The target is an N-acetyltransferase from Rikenellaceae, possibly a single domain of it.

Target sequence: MKDYRFSNNTAKRRYELDLEDGQIAMIEYYLAPGGEVALTHTEVPYDHAGQGVGSQIAFKALTDIREQGSKVIPQCGFVASYIRRHPEWQELVAVRERTY

Starting binder sequence: RSKEDFKILIKILEMLLNQLKKVDSDEELRDLILEYLNELDNFKRKVKDPKLKKLVQAAEEILLEFEEDEEVDSEELYEIMEKILEKVKEAAQ

Predicted starting complex, target first:
């Protein structure tokens, strides 16, 4: 798998991978009131599908969130599925304490 | 009936089949499954043709079943997706 340049675009509230052809993959987020990072939308350009790009950005985003000392709220299906398949990330998932 | 939408799904599935032949590990296979689930979901939201939407859903359901299994077999997934691709090609005519 090619290792693309990863960045946290804090101004646009999204993680990015530079795909080197003028396109990016991205995961949009917002910061929840408790300090958690809610990952809300994942986008991989069609012509990069099937090349591991989405999983690369998910891994790098989760790594960044863990290094910040934050928890994640997986609100997009892509990231939720990724975490289910890589259960080592489950301890990073925020506990829903405010629902009650 | 949009011919362009059917062509797009054909391309997505052909790319998936090509990548399935190249995977060398369970981790690569799981990454591939996750990416194609996202691509198909994005595509499904743009589809208007109900027959095409059902075909996208069928592909998604297969990928979800493999994504949830503790053991994944790329050859088995290839064979099932090849059948889905043939159905899409027939529907495109």

All structures and effects of sequence changes described here were predicted by computer, and none was measured.

The first variant changed the binder's leucine 34 to phenylalanine in helix 2 and phenylalanine 66 to isoleucine in helix 3. The starting design, the initial running best, had no reliable placement on the target, so neither old residue had known partners. Predicted binding was weaker. The placement stayed uncertain, leaving no contacts to explain the loss.

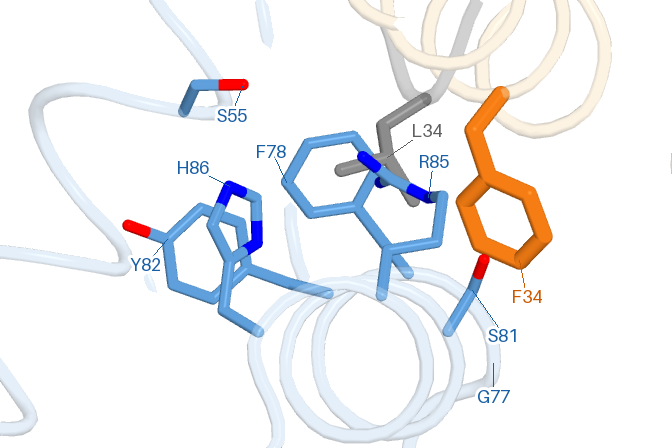
Leucine 34 to phenylalanine near target Phe78, Ser81 and Tyr82, with the old side chain gray, the new one orange and target residues blue. These views use one predicted model apiece and draw its polar contacts as dashes; only those that persist from model to model count as bonds in the text.

Two acidic residues of binder helix 2, also without known partners, were replaced next: glutamate 35 to lysine and glutamate 39 to isoleucine. The result was a predicted loss. The helix became less negative, but the binder still found no definite site.

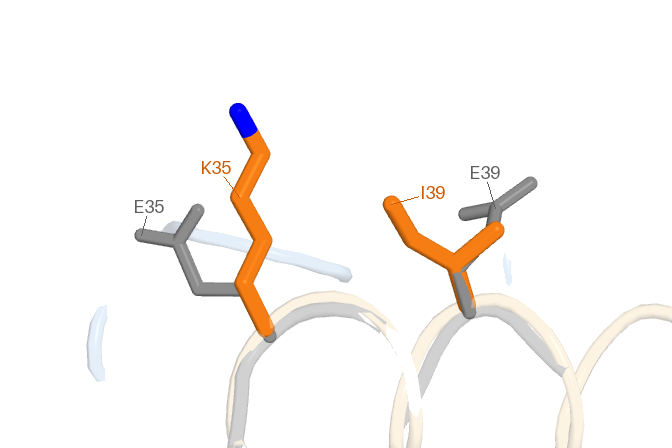
Glutamate 35 to lysine and glutamate 39 to isoleucine, with the old binder overlaid on the new pose and no target residue close enough to draw.

Another variant of the starting binder combined isoleucine 8 to valine in helix 1 with arginine 30 to glutamate in helix 2. Predicted binding weakened. With the pose unresolved before and after, neither the shorter side chain nor the charge reversal could be singled out.

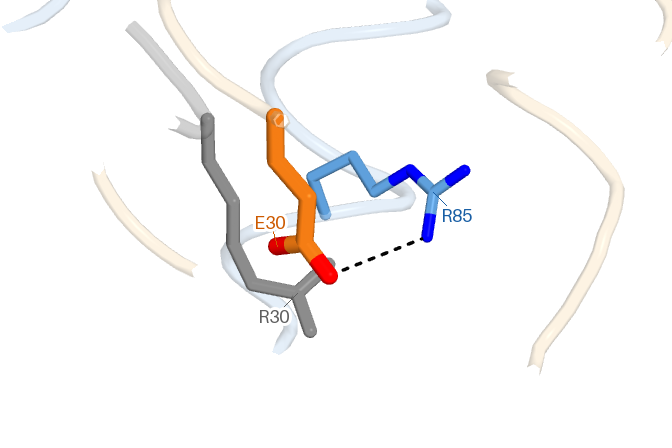
Arginine 30 to glutamate, with target Arg85.

Changing the binder's lysine 11 to leucine and tyrosine 36 to glycine, neither with assignable contacts, gave a predicted loss. No dependable pose emerged. Glycine tends to destabilize helices, which may have contributed.

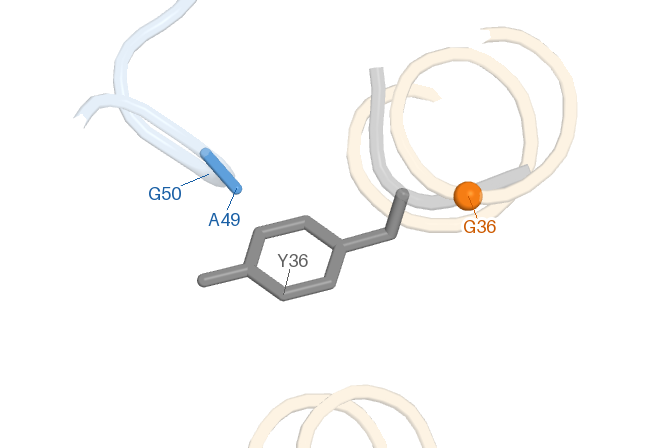
Tyrosine 36 to glycine, with target Ala49 and Gly50.

The next replacements in the unplaced binder were glutamate 27 to methionine in helix 2 and leucine 64 to asparagine in helix 3. Predicted binding was weaker and the pose remained doubtful. Asparagine favors helices less than leucine does, a possible cost to the fold.

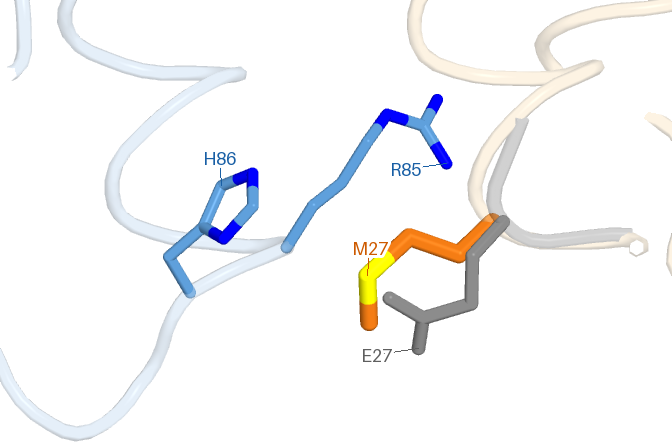
Glutamate 27 to methionine beside target Arg85 and His86, with the old binder overlaid on the new pose.

Glutamate 27 to aspartate and glutamate 67 to aspartate shortened two binder side chains of unknown role while preserving their charge. A predicted loss followed, with no trustworthy interface to account for it.

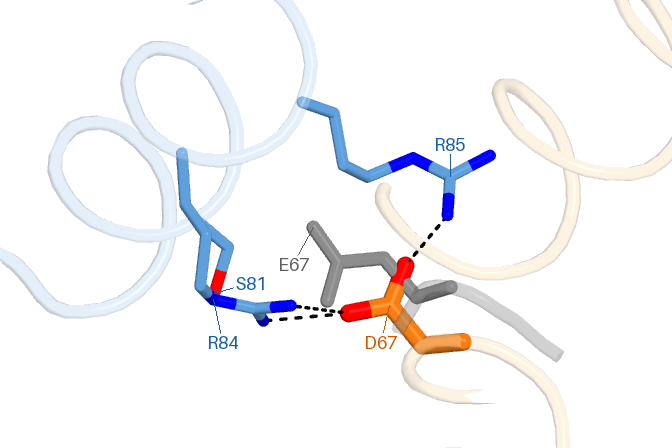
Glutamate 67 to aspartate, with target Ser81, Arg84 and Arg85.

In binder helix 2, still without established contacts, the next variant changed aspartate 31 to alanine and tyrosine 36 to arginine. Predicted binding fell below that of the running best. The added net positive charge brought no settled pose.

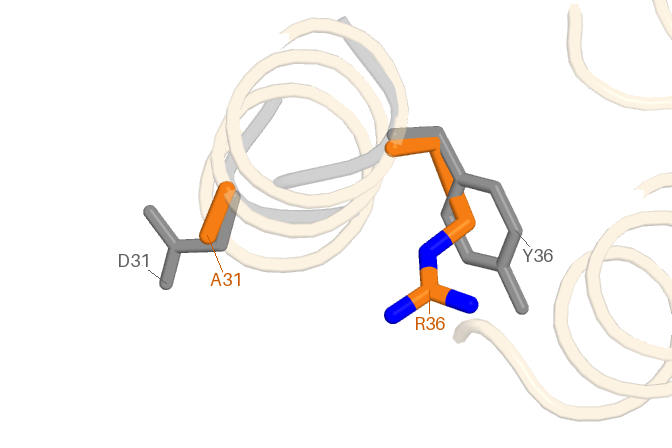
Aspartate 31 to alanine and tyrosine 36 to arginine, with the old binder overlaid on the new pose and no target residue within drawing range.

Lysine 11 to valine and glutamate 35 to leucine exchanged charged binder residues of undefined role for hydrophobic ones. This was a predicted loss, and the docking remained too uncertain to show why.

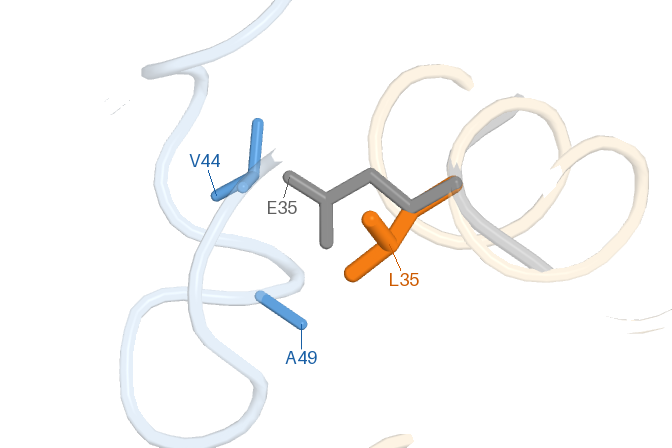
Glutamate 35 to leucine near target Val44 and Ala49, with the old binder overlaid on the new pose.

The binder's methionine 15 to leucine, in helix 1, was then paired with glutamate 35 to methionine, again without known contacts. Predicted binding was weaker, and no firm pose appeared. Every variant lacking Glu35 had fared poorly, although each carried a second replacement.

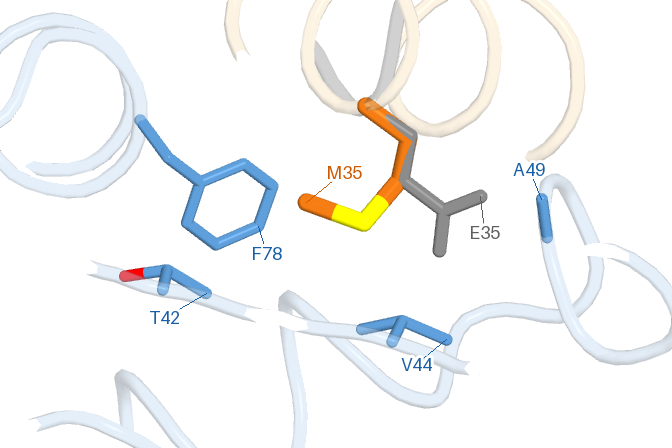
Glutamate 35 to methionine near target Thr42, Val44, Ala49 and Phe78, with the old binder overlaid on the new pose.

The following variant changed the binder's phenylalanine 6 to tyrosine in helix 1 and glutamate 39 to threonine in helix 2, neither having defined partners beforehand. Predicted binding was much stronger, and both replacements passed into the new running best. The binder now had a credible pose, with Thr39 resting against target Tyr46, in a short helix, and Ala49, in the following loop. A small, uncharged side chain probably suited this nonpolar patch better than glutamate, which is costly to shield from water. Binder Tyr6 made no consistent target contact, but its contribution was not tested separately.

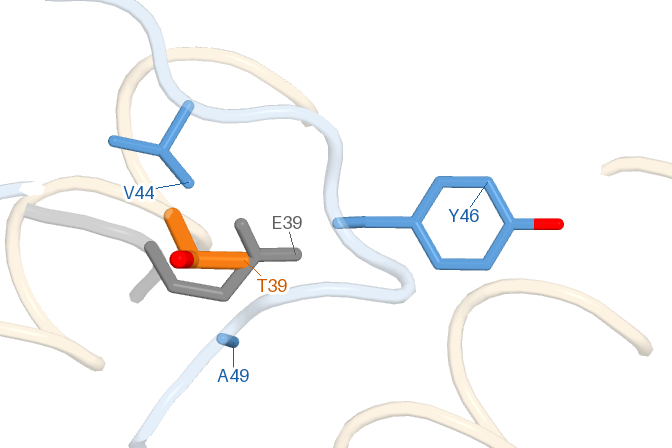
Glutamate 39 to threonine, with target Val44, Tyr46 and Ala49.

On this new background, binder helix 1 received isoleucine 8 to leucine and methionine 15 to arginine. Ile8 had packed against target Tyr46, and Met15 against target Asp47 and Ala49. The outcome was a predicted loss. Leu8 still met Tyr46, while Arg15 lay against Asp47 and hydrogen-bonded to the backbone of target Tyr46, Asp47 and Ala49. Those bonds may not have repaid the lost packing on Ala49 and the cost of partly burying a charge.

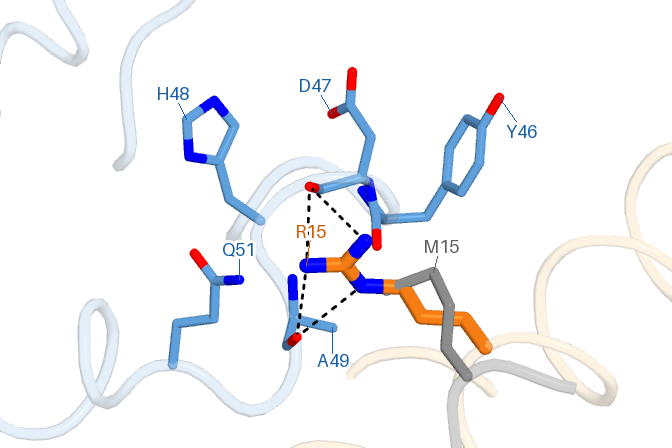
Methionine 15 to arginine, with target Tyr46, Asp47, His48, Ala49 and Gln51.

Isoleucine 8 to alanine and leucine 32 to valine trimmed binder side chains that had rested on target Tyr46 and Gly50, respectively. Predicted binding was much weaker. Neither smaller residue kept a stable contact, suggesting that side chains at these positions needed enough length to reach the target.

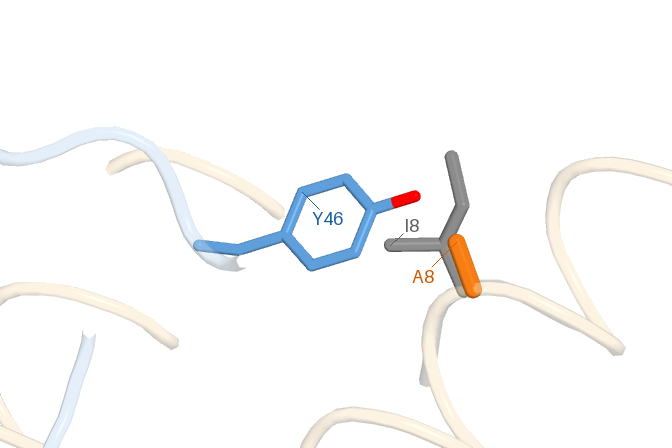
Isoleucine 8 to alanine, with target Tyr46.

The next variant changed threonine 39 to leucine and lysine 46 to arginine in binder helix 2. Thr39 had touched target Tyr46 and Ala49, and binder Lys46 had formed a salt bridge with Glu43 on a target strand. A large predicted loss resulted. Arg46 preserved the bridge, but Leu39 met only Tyr46. Elsewhere, binder Met15 gained contact with target Tyr46, binder Glu35 lost its hydrogen bond to the backbone of target Gln51, and binder Arg30 approached the similarly charged target Arg85. The bulkier leucine may have shifted the helix, although the arginine could also have contributed.

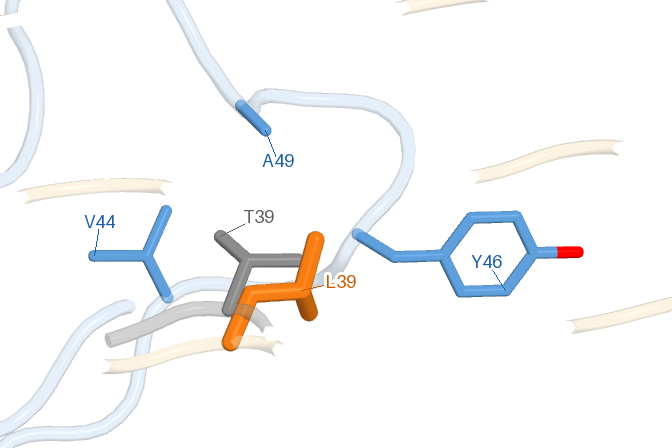
Threonine 39 to leucine, with target Val44, Tyr46 and Ala49.

Aspartate 31 to tyrosine and tyrosine 36 to asparagine altered two more contacts of binder helix 2. Asp31 had formed a salt bridge with target Arg85, and Tyr36 had covered target Ala49 and Gly50. Predicted binding was far weaker, and the pose became unreliable again. Removing a charge pair and a broad packing surface together probably left too little to hold the helix in place.

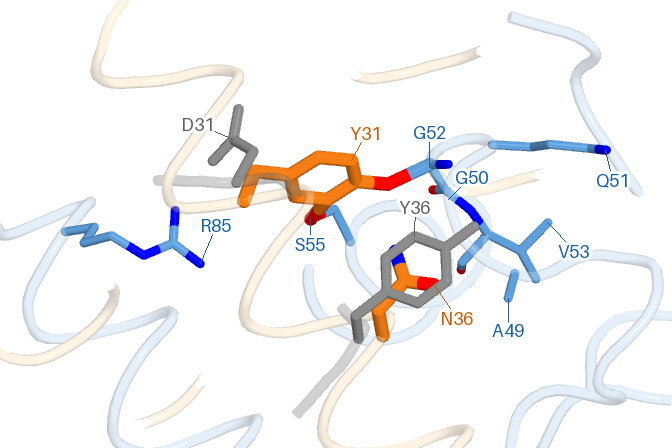
Aspartate 31 to tyrosine and tyrosine 36 to asparagine, with the target stretch from Ala49 to Val53, plus Ser55 and Arg85.

The binder's isoleucine 12 to threonine, in helix 1, was combined with arginine 45 to proline, in helix 2. Ile12 had leaned on target Tyr46, whereas Arg45 had only grazed target His41. Predicted binding weakened. Thr12 scarcely reached Tyr46, and Pro45 had no lasting contact. Binder Gln19 gained a hydrogen bond to the backbone of target Gly50, but binder Thr39 lost touch with target Ala49. Poorer cover of the aromatic ring and distortion of the helix by proline were both plausible causes.

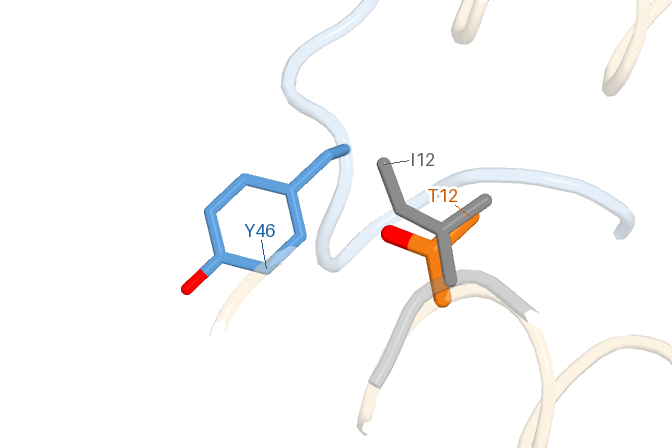
Isoleucine 12 to threonine, with target Tyr46.

Next came arginine 30 to tyrosine and leucine 34 to isoleucine in binder helix 2. Arg30 had brushed target Arg85, and Leu34 had packed against Ser81 on the same target helix. The variant gave a predicted gain and became the running best, carrying both replacements forward. Tyr30 lay against Arg85, and Ile34 reached target Phe78 and Tyr82 as well as Ser81. Binder Asp31 gave up its salt bridge with Arg85, while binder Glu67 gained a backbone hydrogen bond to that residue. An uncharged ring probably suited the target arginine better than another positive charge, and isoleucine's branching seemed to fit the aromatic patch. Their separate contributions remained unknown.

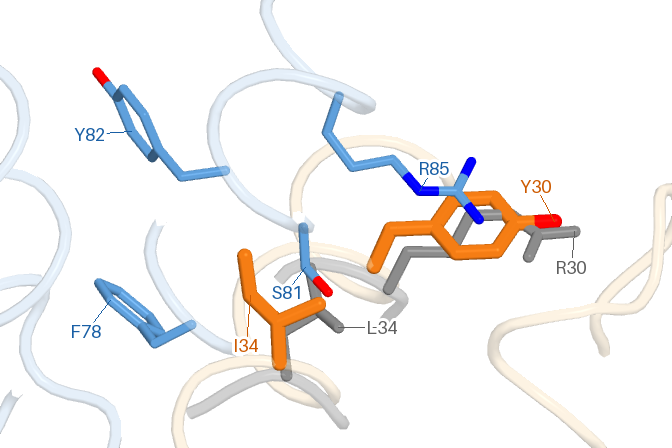
Leucine 34 to isoleucine and arginine 30 to tyrosine, with target Phe78, Ser81, Tyr82 and Arg85.

Aspartate 31 to glutamate and glutamate 67 to aspartate were then made in this binder. Asp31 had hydrogen-bonded to target His86, while Glu67 had formed salt bridges with target Arg84 and Arg85 alongside its backbone bond. Predicted binding was essentially unchanged, so the running best stood. Glu31 kept His86 and added a hydrogen bond to target Ser55, and Asp67 retained the glutamate's interactions. In this pose, either length of acid apparently served, although Asp67 had been part of an earlier predicted loss in the unplaced binder.

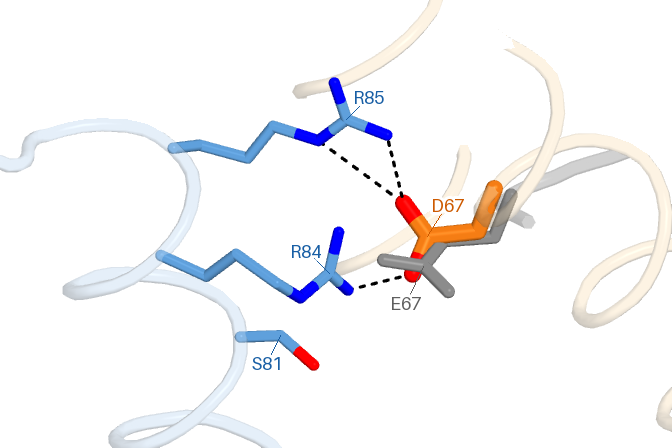
Glutamate 67 to aspartate, with target Ser81, Arg84 and Arg85.

Another variant changed the binder's lysine 22 to glutamate in helix 1 and tyrosine 36 to threonine in helix 2. Lys22 had no regular target partner, while Tyr36 had packed against target Ala49 and Gly50. The predicted loss was large. Neither new residue held a contact, and binder Met15 and Gln19 both lost their interactions with target Ala49. New contacts from binder Glu27 to target His86 and binder Asn42 to target Glu43 did not compensate. The missing ring was the likelier cause, since every variant without Tyr36 had weaker predicted binding, though none changed it alone.

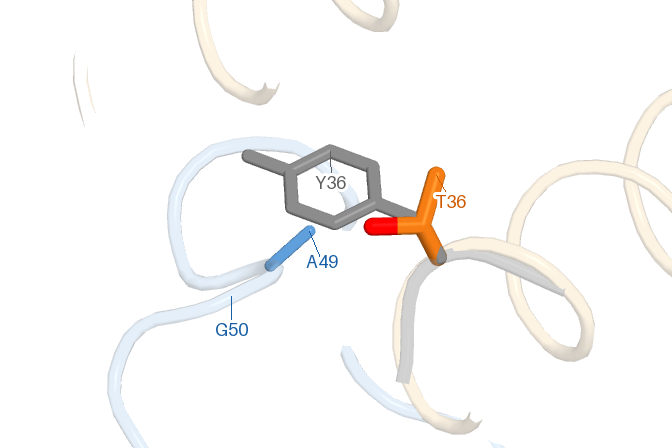
Tyrosine 36 to threonine, with target Ala49 and Gly50.

Lysine 7 to glutamate changed a binder residue with no persistent target contact, and the accompanying leucine 32 to lysine changed one that had rested on target Gly50. Predicted binding stayed about the same, and neither replacement was kept. Glu7 remained uninvolved, Lys32 hydrogen-bonded to the Gly50 backbone, and binder Glu67 gained a hydrogen bond to target Ser81. Together with the valine variant, this suggested that reach mattered more than hydrophobicity at position 32.

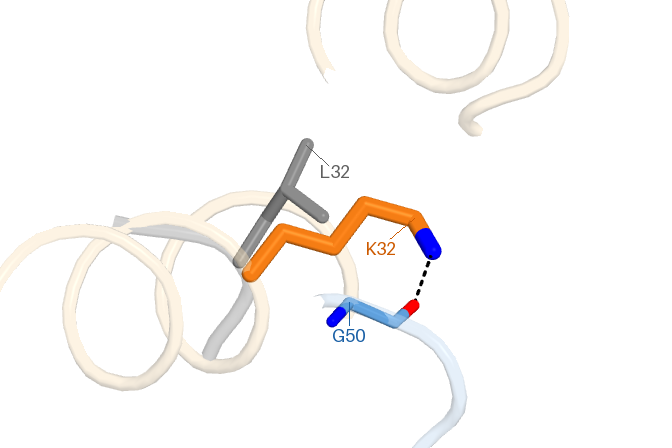
Leucine 32 to lysine, with target Gly50.

The best design overall therefore carried phenylalanine 6 to tyrosine, arginine 30 to tyrosine, leucine 34 to isoleucine and glutamate 39 to threonine. Its interface was confidently modelled, and its predicted binding was much stronger than that of the starting design.

Final binder sequence: RSKEDYKILIKILEMLLNQLKKVDSDEELYDLIIEYLNTLDNFKRKVKDPKLKKLVQAAEEILLEFEEDEEVDSEELYEIMEKILEKVKEAAQ

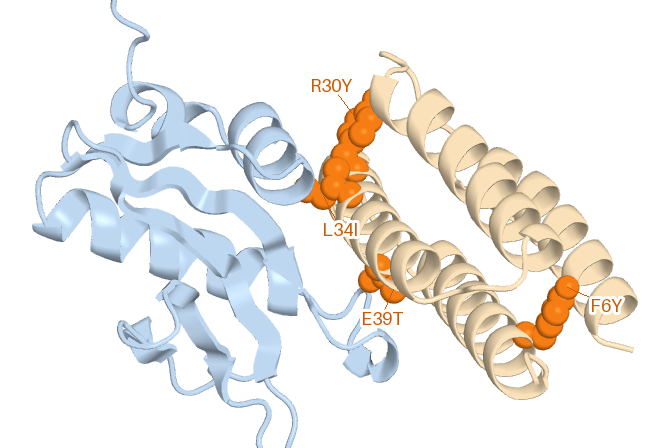
The whole final complex, with the target pale blue, the binder pale orange and side chains that differ from the start shown as orange spheres.

The predictions favored a binder that closely covered the target's Tyr46 and the neighboring loop. This called for hydrophobic side chains at binder positions 8, 12 and 15, a compact threonine at 39, a tyrosine ring at 36, and a residue at 32 long enough to reach target Gly50. Polar binder residues engaged the target's backbone: Gln19 at Ala49, Glu35 at Gly50 and Gly52, and Asn38 and Asn42 at Thr42.

Along the target helix bearing Phe78, Ser81 and Tyr82, the predictions favored isoleucine at binder position 34, together with tyrosine at 30 against target Arg85. Complementary polar groups completed the interface, with an acid at binder position 31 for target His86, another at 67 for target Arg84 and Arg85, and a basic residue at 46 for target Glu43. Judging from paired replacements, the changes to avoid were shrinking the side chains around target Tyr46, losing binder Tyr36 or Glu35, placing bulkier residues at binder position 39 or arginine at 15, and putting glycine or proline into binder helix 2.